The target is a bacterial bleomycin resistance protein: MKLIPLFKCRNIREAIAFYTGILDFQLKYPEASADDGVVDLVQGEVELQLTVFEADSLFGSVVNIRVDEVDALFQKYVERGLDTTGKADSPVHQGPIDQSWGRREFYVTDPNGNTLRFGKPIG

The starting antibody Fv, with heavy (HC) and light (LC) chains each numbered sequentially: VH: QVQLVQSGAEVKKPGASVKVSCKAFGYDFTRSRIHWVRQAPGQGLEWVGWINALTGSTRYAQKFQGRVTMTRDTSISTAYMELSRLRSDDTAVYYCARRLTRGYQYALDYWGQGTMVTVSS VL: DIQMTQSPSSVSASVGDRVTIACQASQSISSFLNWYQQRPGKAPQLLIYKASNLESGVPSRFSGSGSGTDFTLTINSLQPEDFATYYCQQHYSDSLTFGGGTKLEIK

In silico complex, binder last:
């Protein structure tokens, strides 16, 4: 059994470019298109769907992604052009930090306001 | 109760045009591509093209470029295929078929009943 | 264009026989291949998607296998309703192509 998040997008073409160009996702199906209104993305065992359809999801979804290496991953995304500039309402923009709840993590927000929290346990 | 219902049989003369309709029932039409596939008498299946019901974007087989136009009307959940400058070798049954845009199947899972188009002098 | 070649073009068989139909792609298509059954006078029906997955309602005597360029549809213990034409179709490209078909006839 698998759980596959479904992220709402206003501009799905821009979102695809972000997930495949900044992050490490790929289109699951080579024939898929932004014009379909829903696309499937895959990175290893992780799957994610993007949708423009109103009934499918809400904006501002959040997922936690357990990773083996946090700092190297963040540096890779920054080198690809991840925007790390500070935002007034987001205290964790700038890179990996050790959180008081026992995780080292960083947050990535896509162009449509959906957030991926990459993290690993401290120790 | 997904169903695709096509317009009736057509008899045309060479050089004319034909427009076949395909009305979708039982699902959100905009979550699909509608493919058109034809079959000449005694022959195999030949892909003509598709239209994306959400955006209206199209892809046509190279053989039909310049002669086929696919359109849709989302308000009545209907796709159309128009083939112009008809020749006798365009005589075929024309099927519409659904491909959902939701991922894991990516197959033509429901087909219309077919529309016979006969081109003769 | 990805060309799909089916063999044989026809096969004659008896009820109860096992039949194997081959489909070959001109380039690797991974597992992005579908199979359709068309009974005389009827529209095609989806049988198998993504090389090996049976569509809902399809009897278990049908099976599909293969990846890359070489694919097989197998029908175990033929029934009278299985005498039809079978088509493979690649969906690796958004420009679809079908195989030429295999007509399965009663001996």
């Amino acid at each position: 059994m698998k759980l596959i998040p479904l992220f709402k997008c206003r501009n799905i073409r821009e979102a695809i470019a972000f997930y495949t160009g900044i992050l490490d996702f790929q289109l699951k199906y080579p024939e898929a298109s932004a014009d379909d209104g829903v696309v499937d993305l895959v990175q290893g065992e992780v799957e994610l769907q993007l949708t423009v359809f109103e009934a499918d999801s809400l904006f501002g979804s959040v997922v936690n992604i357990r990773v083996d290496e946090v700092d190297a991953l963040f540096q890779k995304y920054v080198e690809r052009g991840l925007d790390t500039t500070g935002k007034a309402d987001s205290p964790v923009h700038q890179g990996p930090i050790d959180q008081s709840w026992g995780r080292r993590e960083f947050y990535v927000t896509d162009p449509n306001g959906n957030t991926l929290r990459f993290g690993k346990p401290i120790g | 109760q997904v169903q695709l219902v096509q317009s009736g049989a057509e008899v045309k003369k060479p050089g004319a045009s034909v427009k076949v309709s395909c009305k979708a029932f039982g699902y959100d039409f905009t979550r699909s591509r509608i493919h058109w596939v034809r079959q000449a008498p005694g022959q195999g299946l030949e892909w003509v093209g598709w239209i994306n019901a959400l955006t209206g974007s199209t892809r046509y087989a190279q053989k039909f470029q310049g002669r086929v136009t696919m359109t849709r009307d989302t308000s009545i959940s209907t796709a159309y295929m128009e083939l112009s400058r008809l020749r006798s070798d365009d005589t075929a049954v024309y099927y519409c078929a659904r491909r959902l845009t939701r991922g894991y199947q990516y197959a033509l899972d429901y087909w219309g009943q077919g529309t016979m188009v006969t081109v003769s002098s | 264009d990805i060309q799909m070649t089916q063999s044989p073009s026809s096969v004659s068989a008896s009820v109860g026989d096992r039949v194997t139909i081959a489909c070959q792609a001109s380039q690797s298509i991974s597992s992005f291949l579908n199979w359709y059954q068309q009974r005389p006078g009827k529209a095609p029906q989806l049988l198998i998607y993504k090389a090996s997955n049976l569509e809902s309602g399809v009897p278990s005597r049908f099976s599909g296998s293969g990846s890359g360029t070489d694919f097989t549809l197998t029908i175990n213990s033929l029934q009278p309703e299985d005498f039809a034409t079978y088509y493979c179709q690649q969906h690796y490209s958004d420009s679809l192509t079908f195989g030429g078909g295999t007509k399965l006839e009663i001996k």

All structures and outcomes here came from computational prediction, and none was measured in an assay.

## Step 1: LC Y92R

With LC Y92R, the predicted association with the target deteriorated. The tyrosine in CDR-L3 had rested against target P30, and the arginine variant could not be placed reliably. An aromatic face probably suits a proline ring better than a flexible, charged side chain does.

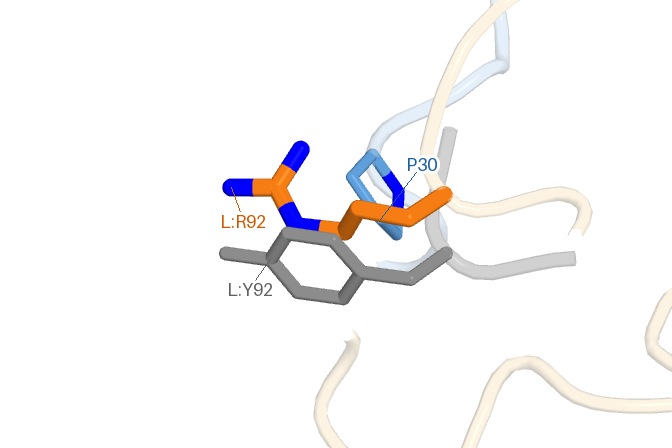
LC Y92R beside target P30, with the old side chain gray, the new one orange and the target blue. These views use one predicted model apiece and draw its polar contacts as dashes; the description keeps to bonds found in a majority of the models.

## Step 2: HC G103K

As a result of HC G103K, much of the predicted affinity was lost. The glycine backbone in CDR-H3 had hydrogen-bonded to target Y29, but with lysine no dependable pose emerged. The loop may need glycine's conformational freedom here, or lack room for a long side chain.

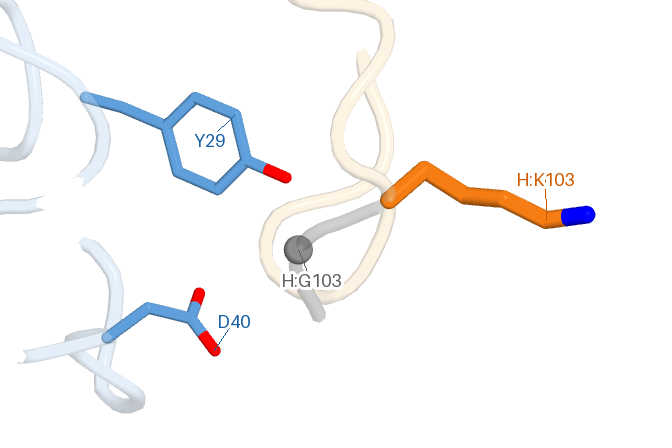
HC G103K with target Y29 and D40.

## Step 3: HC Y104H

The modeled complex suggested that HC Y104H left binding about the same. The tyrosine had only grazed target Y29. Histidine hydrogen-bonded to it through the backbone, and nearby HC Y106 picked up target A32, but these contacts brought no clear benefit. The starting design stayed in place.

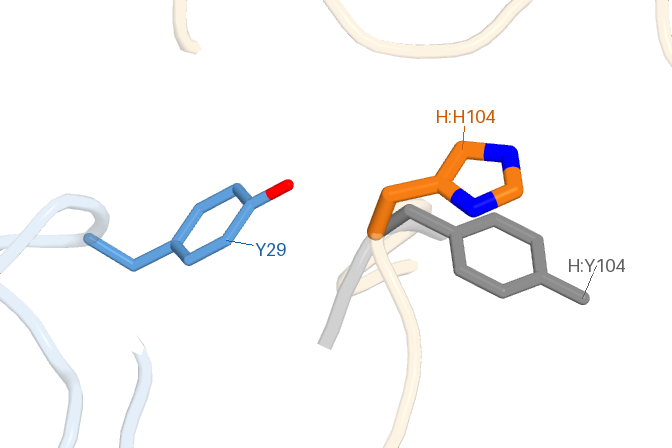
HC Y104H with target Y29.

## Step 4: HC R99S

With HC R99S, the computed association deteriorated sharply. From the base of CDR-H3, the arginine had formed salt bridges to target E31 and D36. Serine has neither the reach nor the charge to replace them, which likely explains why the variant found no convincing position.

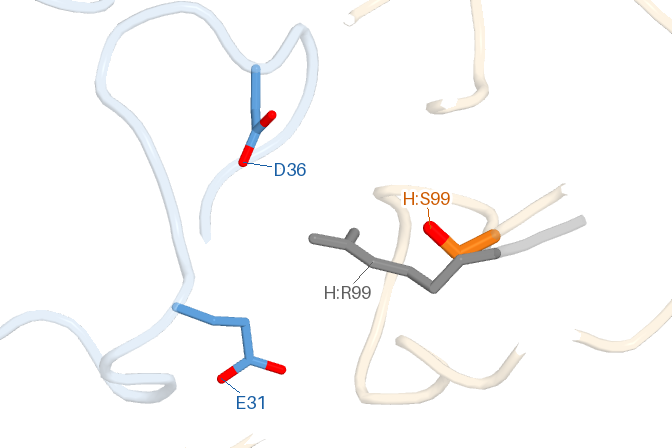
HC R99S with target E31 and D36.

## Step 5: HC Y104K

HC Y104K brought a gain in predicted affinity and became the best design so far. Where tyrosine had brushed target Y29, lysine made no consistent contact. Its CDR-H3 neighbors engaged instead: HC R102 settled against target V38, and HC Q105 packed and hydrogen-bonded with target Y29. Since histidine had not helped, a full positive charge near an acidic surface may have mattered, or a shift in the loop.

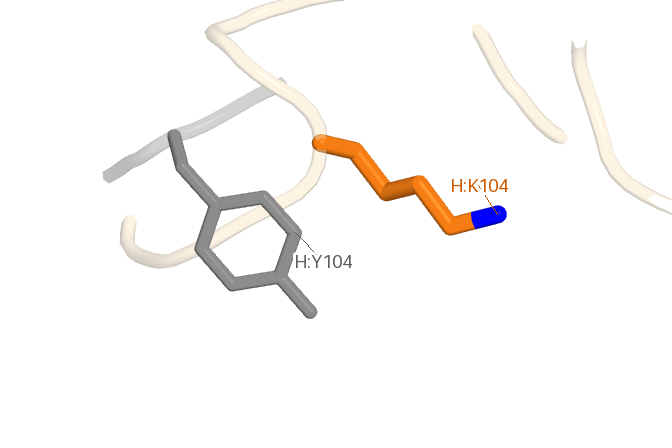
HC Y104K, with the old binder laid onto the new pose and no target residue near enough to draw.

## Step 6: HC S57H

The model suggested that HC S57H greatly loosened binding relative to the best design so far. The serine in CDR-H2 had hydrogen-bonded to target D35, whereas histidine left the docking uncertain. Its ring may be too bulky for a spot where a small hydroxyl met the carboxylate.

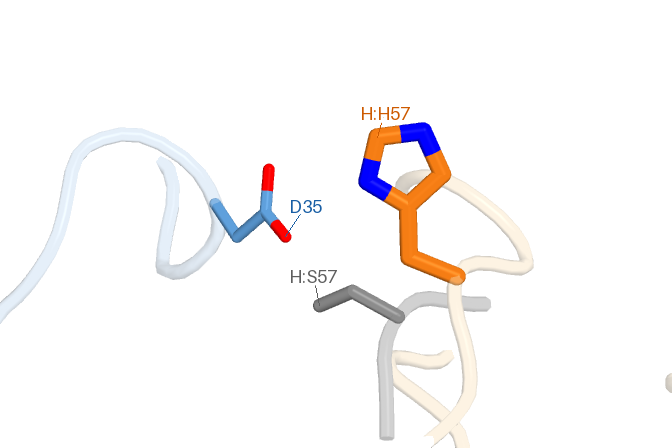
HC S57H with target D35.

## Step 7: HC R33K

With HC R33K, the predicted association became far weaker. This CDR-H1 arginine had formed salt bridges to target E31 and D36 and a hydrogen bond to the E31 backbone. Lysine kept the charge yet gave no trustworthy pose, suggesting that the broad guanidinium group was needed to hold these partners together.

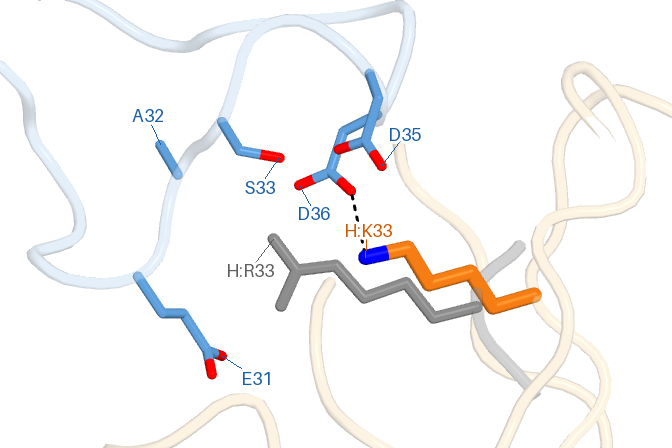
HC R33K with target E31, A32, S33, D35 and D36.

## Step 8: HC R102G

As a result of HC R102G, predicted affinity was gained, and the edit was kept alongside HC Y104K. The arginine had lain against target V38 and formed a salt bridge to target D56; glycine only skimmed target V38, D40 and Q49. Around target Y29, HC Q105 let go, while HC K104 gained a backbone hydrogen bond and LC H91 packed in. A smaller, more flexible residue perhaps let CDR-H3 seat well enough to outweigh the lost salt bridge.

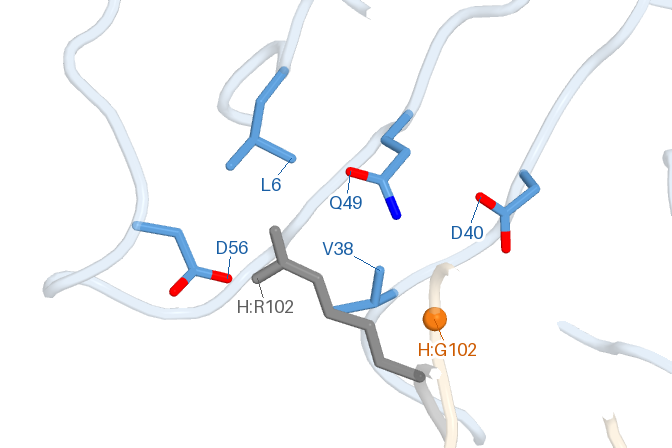
HC R102G with target L6, V38, D40, Q49 and D56.

## Step 9: LC S93A

In the modeled complex, LC S93A made no appreciable difference to binding and was not carried forward. Serine and alanine alike made only glancing contact with target E31, so this CDR-L3 hydroxyl appeared to contribute little.

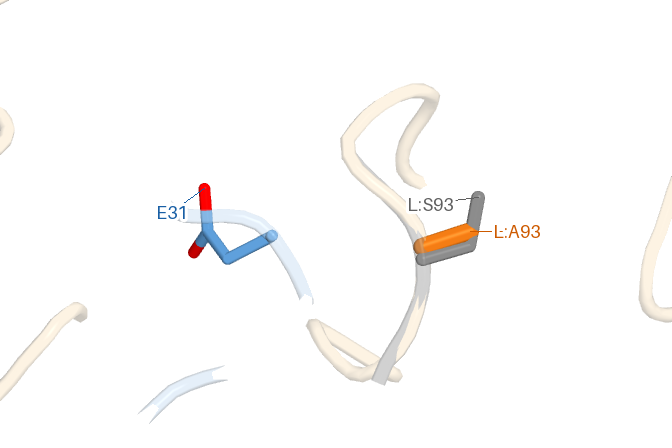
LC S93A with target E31.

## Step 10: HC R33V

With HC R33V, the computed association fell off steeply, and the complex could not be modeled with confidence. Short, nonpolar valine offers nothing in place of arginine's bonds to target E31 and D36, presumably leaving both carboxylates short of a partner.

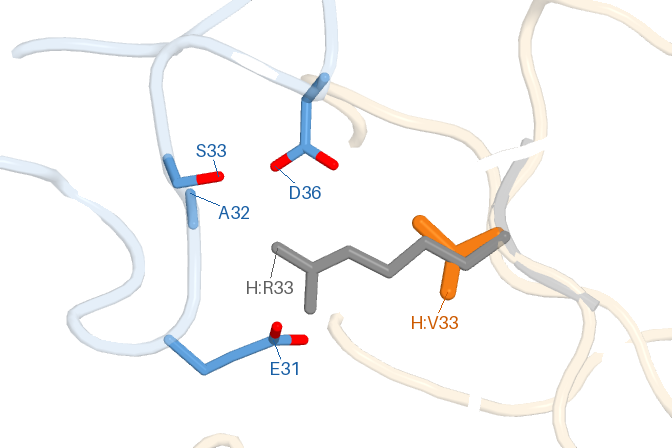
HC R33V laid onto the earlier design's pose, with target E31, A32, S33 and D36.

## Step 11: HC N52K

HC N52K cost predicted affinity. The CDR-H2 asparagine had packed against target D35 and hydrogen-bonded to its backbone and to target D36. Lysine kept the packing but traded those bonds for a salt bridge to D35 and a hydrogen bond to target S33. HC T55 also gained a bond to target D35, and HC T101 met target V38. These contacts alone do not explain the loss, though fitting a long side chain here may have been costly.

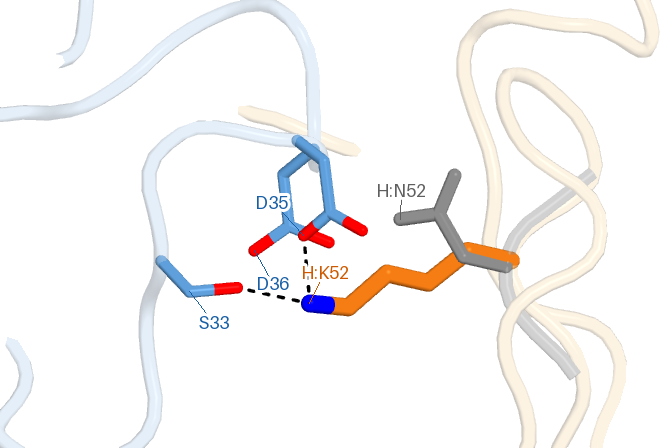
HC N52K with target S33, D35 and D36.

## Step 12: HC N52S

The modeled complex suggested that HC N52S tightened binding, and it joined the best design so far. Serine gave up the hydrogen bond to target D36 but preserved the packing and backbone bond with target D35. Around it, HC T55 hydrogen-bonded to D35, HC S57 packed against it, and HC R33 added a bond to target S33. Taken with the lysine result, this suggests that a small residue lets CDR-H2 fit more closely.

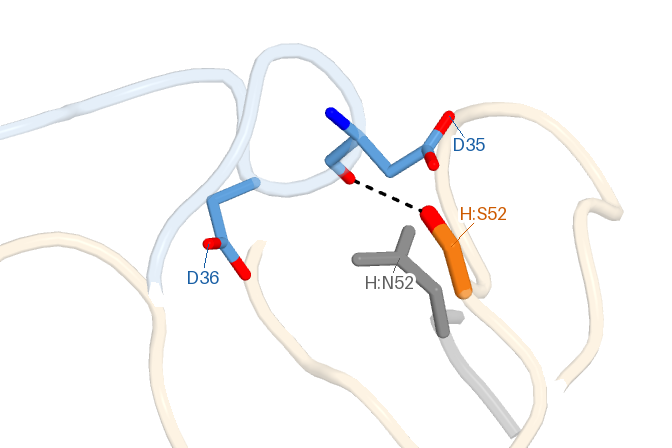
HC N52S with target D35 and D36.

## Step 13: HC R33E

With HC R33E, the predicted association deteriorated severely, leaving no reliable pose. Arginine had by now tied together target E31, S33 and D36. Glutamate would forfeit the salt bridges and probably repel both acids, although the lysine result implied that shape mattered here as well as charge.

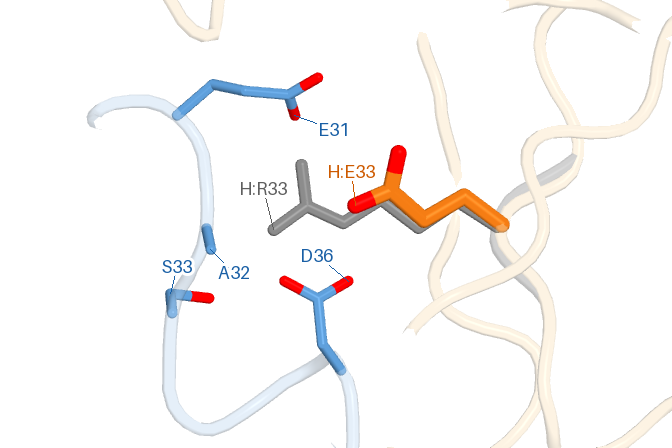
HC R33E laid onto the earlier design's pose, with target E31, A32, S33 and D36.

## Step 14: LC F32Y

As a result of LC F32Y, predicted affinity was neither clearly gained nor lost, and the edit was not kept. The CDR-L1 ring still lay against target Y29 and P30. Tyrosine added packing with target K28 and a hydrogen bond to its backbone, and LC K50 no longer sat close to that like charge. The aromatic packing common to both residues was apparently what counted.

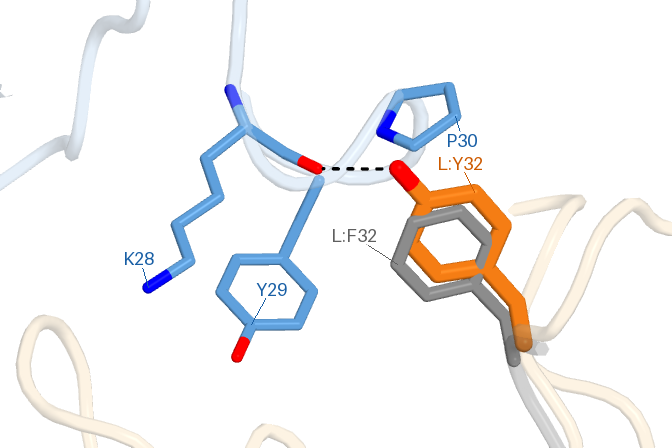
LC F32Y with target K28, Y29 and P30.

## The design and its target

The best design overall carried HC N52S + R102G + Y104K: VH: QVQLVQSGAEVKKPGASVKVSCKAFGYDFTRSRIHWVRQAPGQGLEWVGWISALTGSTRYAQKFQGRVTMTRDTSISTAYMELSRLRSDDTAVYYCARRLTGGKQYALDYWGQGTMVTVSS VL: DIQMTQSPSSVSASVGDRVTIACQASQSISSFLNWYQQRPGKAPQLLIYKASNLESGVPSRFSGSGSGTDFTLTINSLQPEDFATYYCQQHYSDSLTFGGGTKLEIK

Its predicted binding was far better than that of the start, with moderate confidence in the modeled interface.

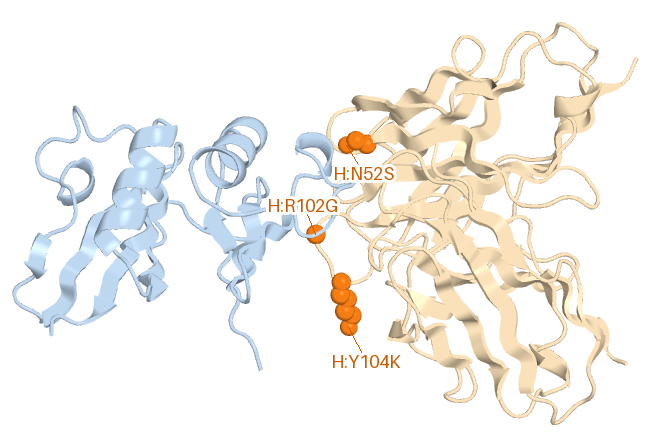
The whole final complex, with the target pale blue, the binder pale orange and the side chains that differ from the start as orange spheres.

The predictions favor a binder that meets target E31 and D36 with arginines at HC 33 and 99; at HC 33, even lysine was no substitute. Around target D35 they favor small hydroxyl residues, with serines at HC 52 and 57 accompanying HC T55. Target Y29 and P30 suit aromatic rings: tyrosine at LC 92 and either phenylalanine or tyrosine at LC 32. HC Y106 shared that patch, while HC R31 and L54 covered target F53 and HC R31 paired with target D56, though these positions were not varied.

In CDR-H3, the predictions favor glycines at HC 102 and 103 and lysine at HC 104, a stretch that in the final model bonded to target V38 and Y29 through its backbone. They argue against replacing the two central arginines, putting bulky side chains at HC 52, 57 or 103, or adding positive charge indiscriminately just because the site is acidic.